Interviewer: The target is the ABM domain of human N-terminal EF-hand calcium-binding protein 2: QLVRQEMAVCPEQLSEFLDSLRQYLRGTTGVRNCFHITAVRLSDGFTFVIYEFWETEEAWKRHLQSPLCKAFRHVKVDTLSQPEALSRIL

The starting nanobody, numbered sequentially along its chain, is: QVQLVESGGGLVQAGGSLRLSCAASGFTVSDYLMGWYRQAPGKQRELVAAIIADGRAGYADFVEGRFTISRGNAKNTVYLQMNSLSVEDTAVYYCATEGSPRGEISPRYWGQGTQVTVSS

Structure prediction before any mutation:
Amino acid sequence: QLVRQEMAVCPEQLSEFLDSLRQYLRGTTGVRNCFHITAVRLSDGFTFVIYEFWETEEAWKRHLQSPLCKAFRHVKVDTLSQPEALSRIL
Amino acid sequence: QVQLVESGGGLVQAGGSLRLSCAASGFTVSDYLMGWYRQAPGKQRELVAAIIADGRAGYADFVEGRFTISRGNAKNTVYLQMNSLSVEDTAVYYCATEGSPRGEISPRYWGQGTQVTVSS
């Protein structure tokens, strides 16, 4: 399962977001049920897209409850200019 | 210099098949998440299929088993085999890189696109 997350970041909060994103990427890269994770910074400099390839939907749902994902979610609340856009591809 | 060049588009009758190619230079396709997107006139560009470094692939729901993404590592090329095409598949198809292998935030790169037109 491929999960796509698109996030628009408030310019004043960019540094805080980037620090949290890097920690999230590093922590998730080693997870057994996550086959691939990558992040793309779009040309406007403040929009980011994360692609996550999970073995199963159940593995992804368990990940949403992990301390790593919760820490990143708290930072997203403080740094995004609007709610993130999430989509899934099977 | 990262460069992506799509080819293989054209006019095909409904029910027919096409194989799209995306030749890459400036990086190794097997190290990246690679994707095919499409954009019909007046619509937003949408993800069709993606392939990750270990060869696993994902597809949008509308593909319904008709398309297969693959890559030829010796030719540094990503392919999209499209079967059972319908008029609704008419669009410009784009190849894209979706970031570097791990721990890094990367820019997205697009190819120029290749037109696919399906006639009834």

Every structure and outcome here comes from prediction, with nothing measured in a lab.

How does the first candidate, with binder replacements E98I, R102Y and R108Q, fare?

Designer: It is predicted to be tolerated, without gain, so the start remains the running best. In CDR3, Tyr102 keeps arginine's contact with target Thr29 and adds Phe35, His36 and Ile37. However, Ile98 and Gln108 give up hydrogen bonds to target Tyr51, so gains and losses may cancel.

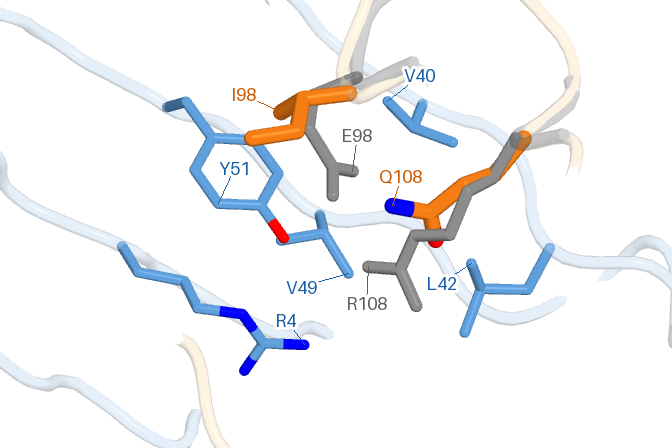
R108Q and E98I, with old side chains gray, new ones orange, and target Arg4, Val40, Leu42 and Tyr51 blue. Dashes in these pictures mark polar contacts in a single prediction; some don't hold up in repeat predictions, and the text doesn't count them.

Interviewer: What about D54I, G58E and R102N?

Designer: The modelled interface deteriorates. In CDR2, Asp54 originally grazes target Phe35, and Gly58 skims target Phe53, Ile89 and Leu90, while binder Arg102 rests against target Thr29. A charge at 58 may suit those hydrophobic neighbours poorly, but the new complex is too uncertain to tell.

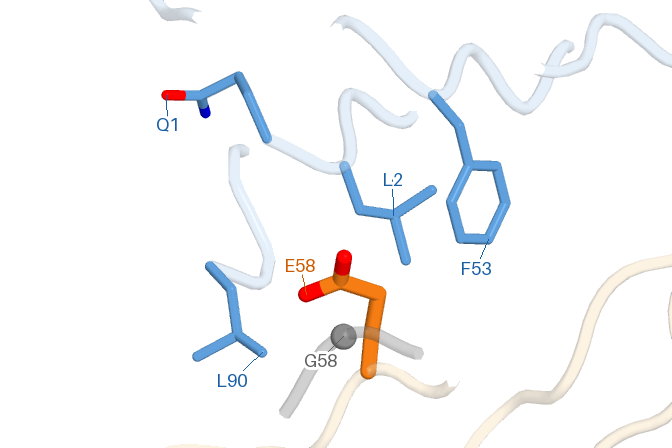
G58E beside target Gln1, Leu2, Phe53 and Leu90.

Interviewer: And A53L, G58V and E98V?

Designer: Computed binding goes down slightly. Binder Ala53 and Gly58, which only brush the target, become bulkier, and valine cannot reproduce Glu98's side-chain hydrogen bond to target Tyr51. Without a reliable structure, the cause stays open.

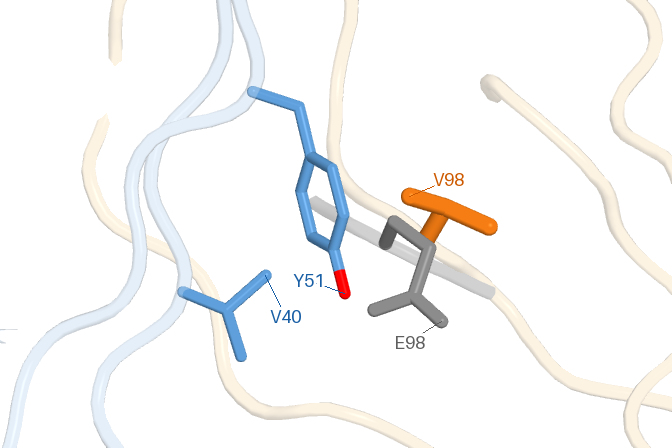
E98V with target Val40 and Tyr51.

Interviewer: Suppose G58V comes with A57F and G99Q.

Designer: That is disfavored by the calculation. All three enlarge small binder residues close to the target: Ala57 and Gly58 near its Phe53, and Gly99 along its strand from Thr38 to Val40. Crowding is plausible, though the new contacts are unresolved.

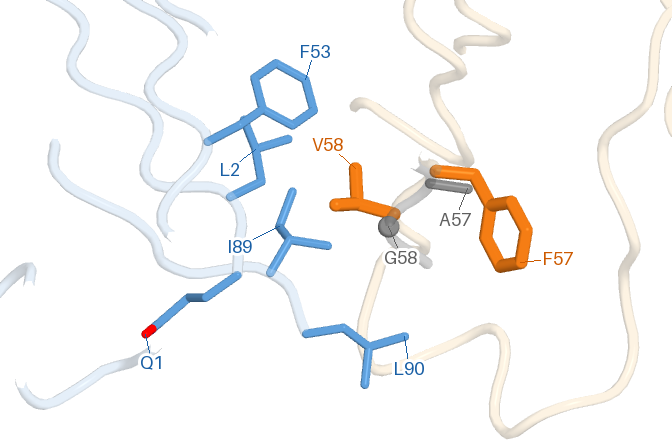
G58V and A57F near target Phe53, Ile89 and Leu90.

Interviewer: What does E98I do alone?

Designer: It is predicted to be tolerated, leaving the running best unchanged. Binder Ile98 loses glutamate's hydrogen bond to target Tyr51 but still lies against that residue and keeps its backbone bond to target Thr38. Apparently the carboxylate is dispensable and a hydrophobic side chain can serve.

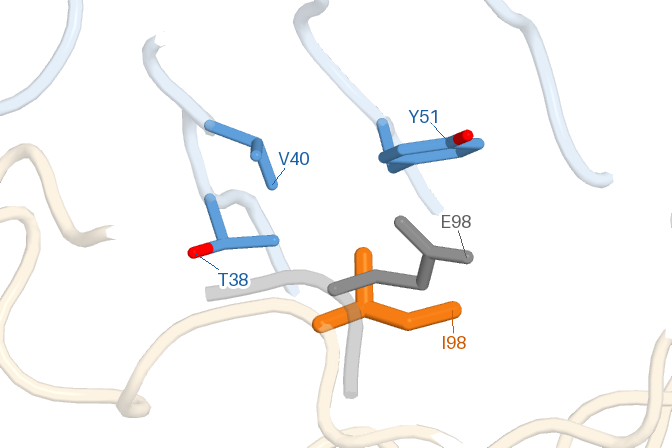
E98I with target Thr38, Val40 and Tyr51.

Interviewer: And E98I together with D31S and A53S?

Designer: Computed binding stays about level, so nothing is carried forward. Ile98 again meets target Tyr51. Ser31 in CDR1 picks up a faint contact with target His36, while position 53 loses one, suggesting that both are peripheral.

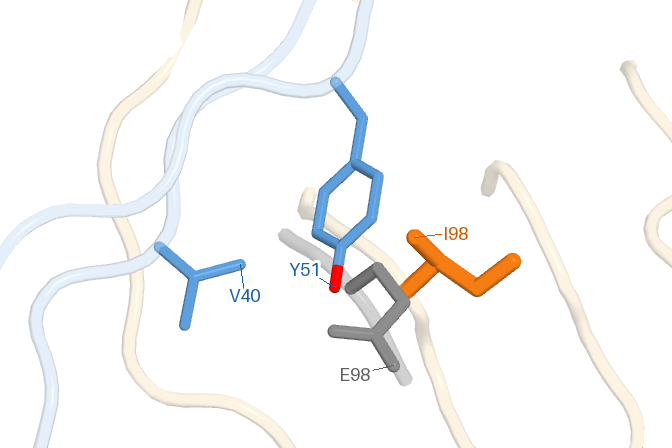
E98I beside target Val40 and Tyr51.

Interviewer: How about A50V, D54L and E98L?

Designer: This candidate is predicted to weaken binding. Originally, binder Ala50 just reaches target Leu2, Asp54 skims target Phe35, and Glu98 bonds to target Tyr51. Hydrophobic replacements look reasonable beside such residues, but no dependable arrangement emerges, and the old contacts don't explain the loss.

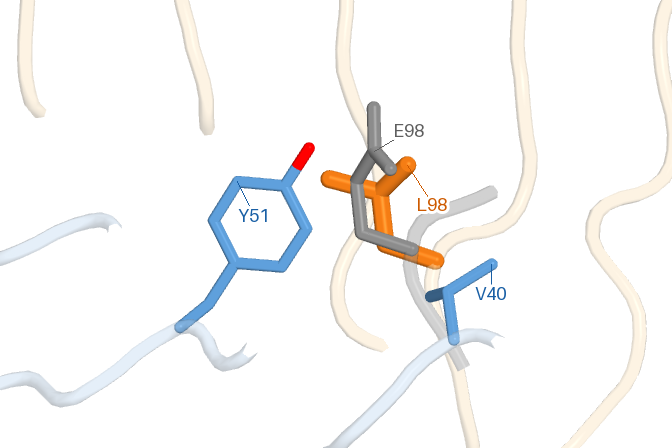
E98L with target Val40 and Tyr51.

Interviewer: What happens with D54F by itself?

Designer: The modelled interface scores about the same, and the start remains the running best. One might expect binder Phe54 to stack with target Phe35, which the aspartate grazes, but it makes no lasting target contact. Proximity alone doesn't ensure that two rings meet.

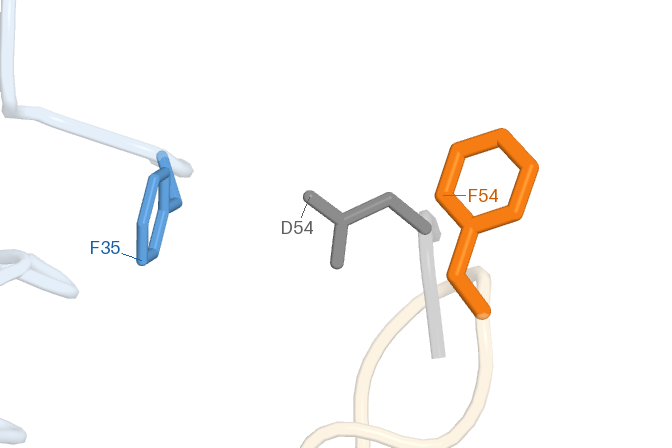
D54F and target Phe35.

Interviewer: What of I52G, G58H and E98L?

Designer: The modelled interface improves, making this the running best. Binder His58 settles against target Phe53, which glycine hardly reached. Gly52 surrenders isoleucine's packing against target Phe35, His36 and Phe53, while Leu98 keeps the contact with target Tyr51 and the backbone bond to Thr38. Shrinking position 52 may let CDR2 accommodate a ring at 58, but no single replacement can take the credit.

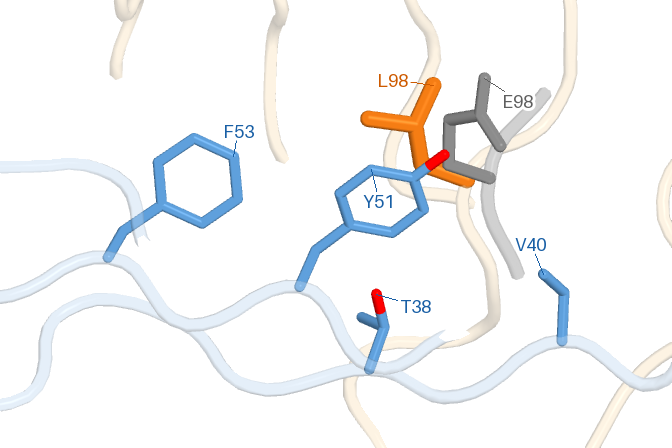
E98L among target Thr38, Val40, Tyr51 and Phe53.

Interviewer: From there, what do H58D, S106I and P107Y do?

Designer: They are predicted to be damaging. Aspartate removes the ring that meets target Phe53. In the running best, binder Ser106 pairs backbone to backbone with target Ala39 and Arg41, with Pro107 alongside. Bulkier residues might disturb that pairing, although the new geometry is uncertain.

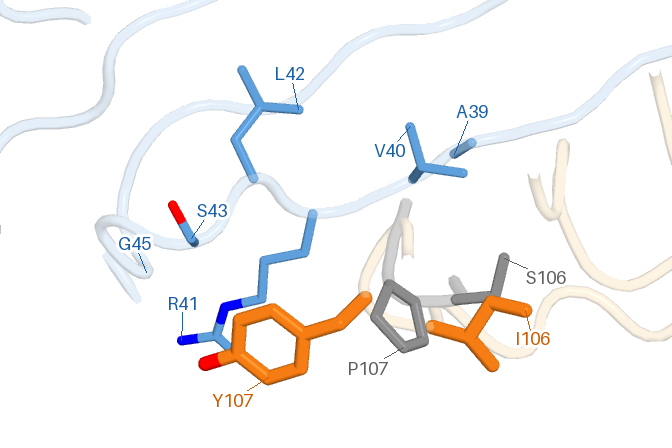
S106I and P107Y along target Ala39 through Ser43.

Interviewer: And H58Y, G99V and I105Y?

Designer: Computed binding goes down sharply. Binder Ile105 normally nestles among target Leu21, Arg41 and Phe48, where a longer, more polar tyrosine may not fit. Val99 could crowd the target strand, and Tyr58 enlarges the ring beside target Phe53. No trustworthy structure separates these possibilities.

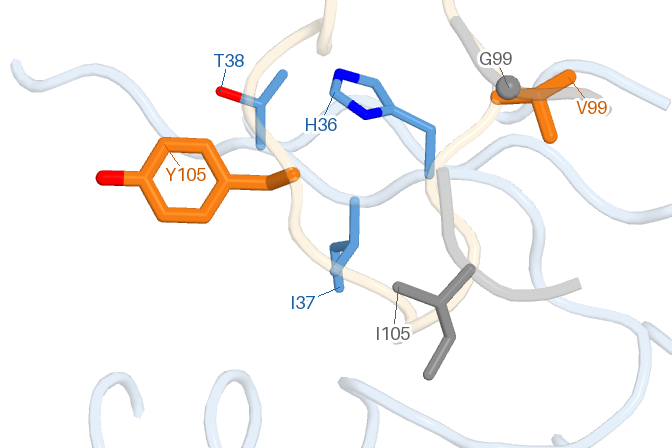
I105Y and G99V, with the old binder overlaid on the new pose, near target His36, Ile37 and Thr38.

Interviewer: How do L98F, G103L and R108L fare?

Designer: They are strongly disfavored by the calculation. Phe98 adds bulk where leucine meets target Tyr51, and Leu108 cannot make arginine's hydrogen bond to it. Binder Gly103, near target Leu25 and Thr29, may allow a loop shape that leucine resists. These are inferences, since the binder cannot be placed reliably.

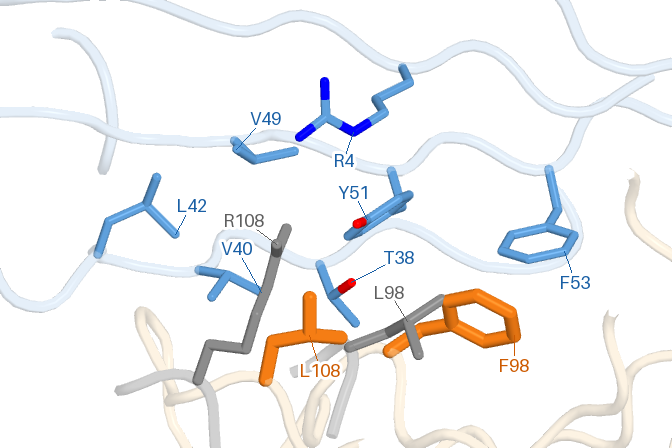
L98F and R108L with target Arg4, Val40, Leu42 and Tyr51.

Interviewer: What about S106G alone?

Designer: It is predicted to weaken binding greatly, and the complex becomes poorly defined. Binder Ser106 bonds to target Ala39 and Arg41 through backbone atoms, which glycine also has. But glycine is much more flexible, so a side chain here probably helps hold the extended shape needed for strand pairing.

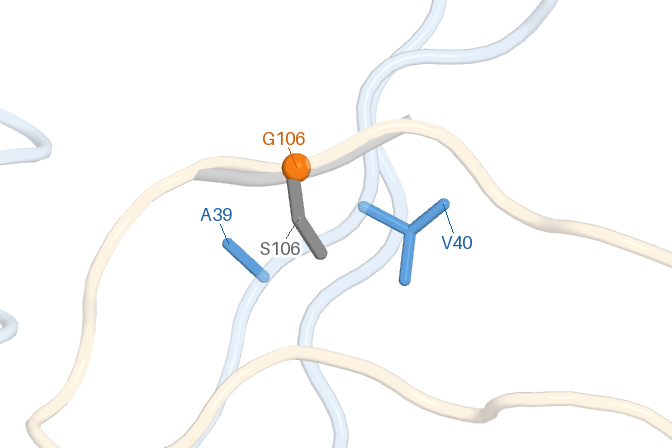
S106G beside target Ala39 and Val40.

Interviewer: And D54N, S106A and P107D?

Designer: The modelled interface deteriorates severely, leaving no clear placement. In the running best, binder Asp54 only brushes target His36, and Pro107 lightly meets target Val40 and Arg41. Proline may brace the backbone pairing at neighbouring position 106, but this candidate cannot assign blame among its replacements.

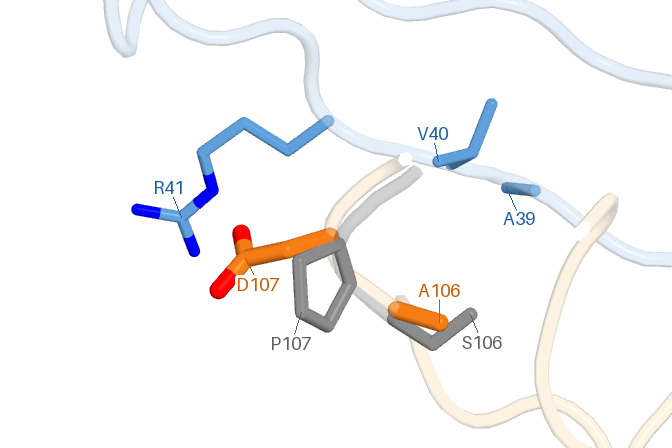
S106A and P107D with target Ala39, Val40 and Arg41.

Interviewer: What does R108E do?

Designer: It is predicted to be advantageous and joins the running best. Binder Arg108 sits near target Arg4, putting positive charges together. Glutamate removes that clash, keeps the contacts with target Val40 and Leu42, and adds a backbone bond to Arg41, though the hydrogen bond to Tyr51 goes. Relief of repulsion is a likely explanation.

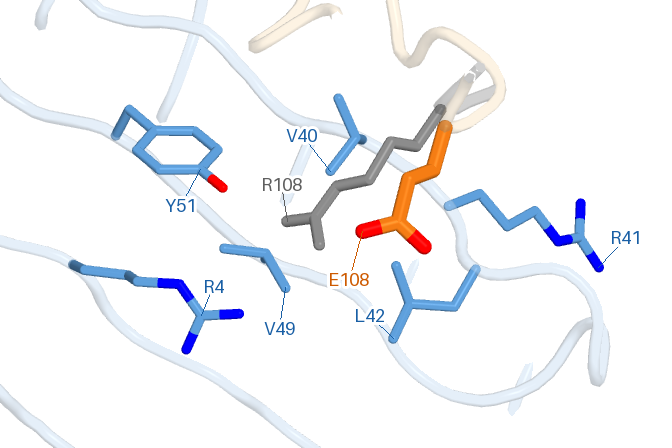
R108E among target Arg4, Val40, Arg41, Leu42 and Tyr51.

Interviewer: And L33S, S100G and S106A?

Designer: Computed binding goes up, and all three are kept. Binder Gly100 forms backbone hydrogen bonds to target His36 and Thr38, where serine made only light contact with the strand. Ala106 preserves the pairing with target Ala39 and Arg41, so serine's hydroxyl seems unnecessary. Ser33 in CDR1 keeps target Phe53 but releases His36 and Thr38, perhaps making room for CDR3. Binder His58 also gains target Gln1, Ile89 and Leu90, while binder Leu98 and Glu108 lose their earlier backbone bonds. The gain belongs to the combination.

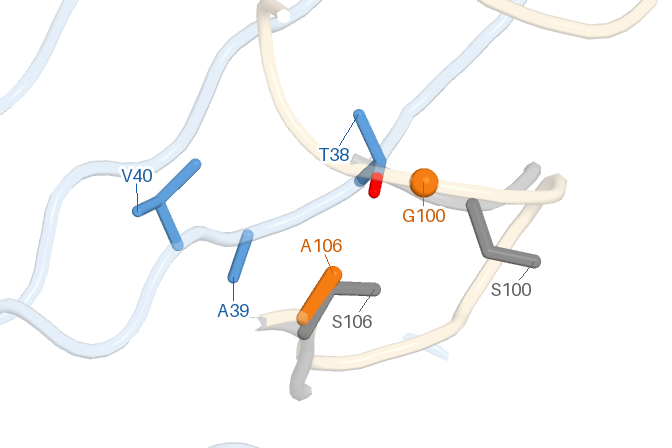
S106A and S100G along target Thr38, Ala39 and Val40.

Interviewer: Which design is best overall?

Designer: This last candidate, which the calculation favors far above the start. It carries L33S, I52G, G58H, E98L, S100G, S106A and R108E: QVQLVESGGGLVQAGGSLRLSCAASGFTVSDYSMGWYRQAPGKQRELVAAIGADGRAHYADFVEGRFTISRGNAKNTVYLQMNSLSVEDTAVYYCATLGGPRGEIAPEYWGQGTQVTVSS

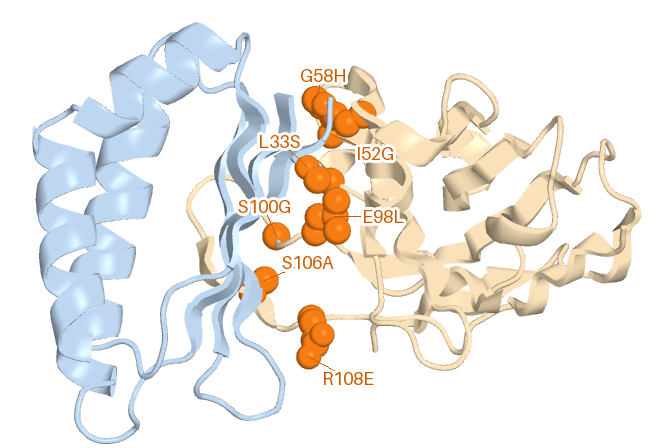
The final complex, with the target pale blue, the binder pale orange and side chains that differ from the start as orange spheres.

Interviewer: So what does this target want from a binder?

Designer: The predictions favor a CDR3 whose backbone bonds along the target strand from His36 to Arg41, here through binder Gly100, Gly103, Glu104 and Ala106. Position 106 suits a small side chain, serine or alanine. Aliphatic residues flank the pairing: binder Ile105 against target Leu21, Leu25 and Phe48, and binder Leu98 against target Tyr51. At binder position 108, near target Arg4, glutamate is preferred to arginine.

Beyond CDR3, the favored design sets His58 among target Gln1, Leu2, Phe53, Ile89 and Leu90, accompanied by small residues at binder positions 33 and 52. The binder's Tyr59 backbone pairs with target Leu90, and its framework Tyr37 hydrogen-bonds to target Arg4 and Tyr51.

The predictions argue most directly against glycine at binder position 106. They also disfavor combinations that enlarge Gly99, Gly103 or Ile105 or replace Pro107, though those effects are not isolated, and they show no reward for hydrophobic bulk at 54.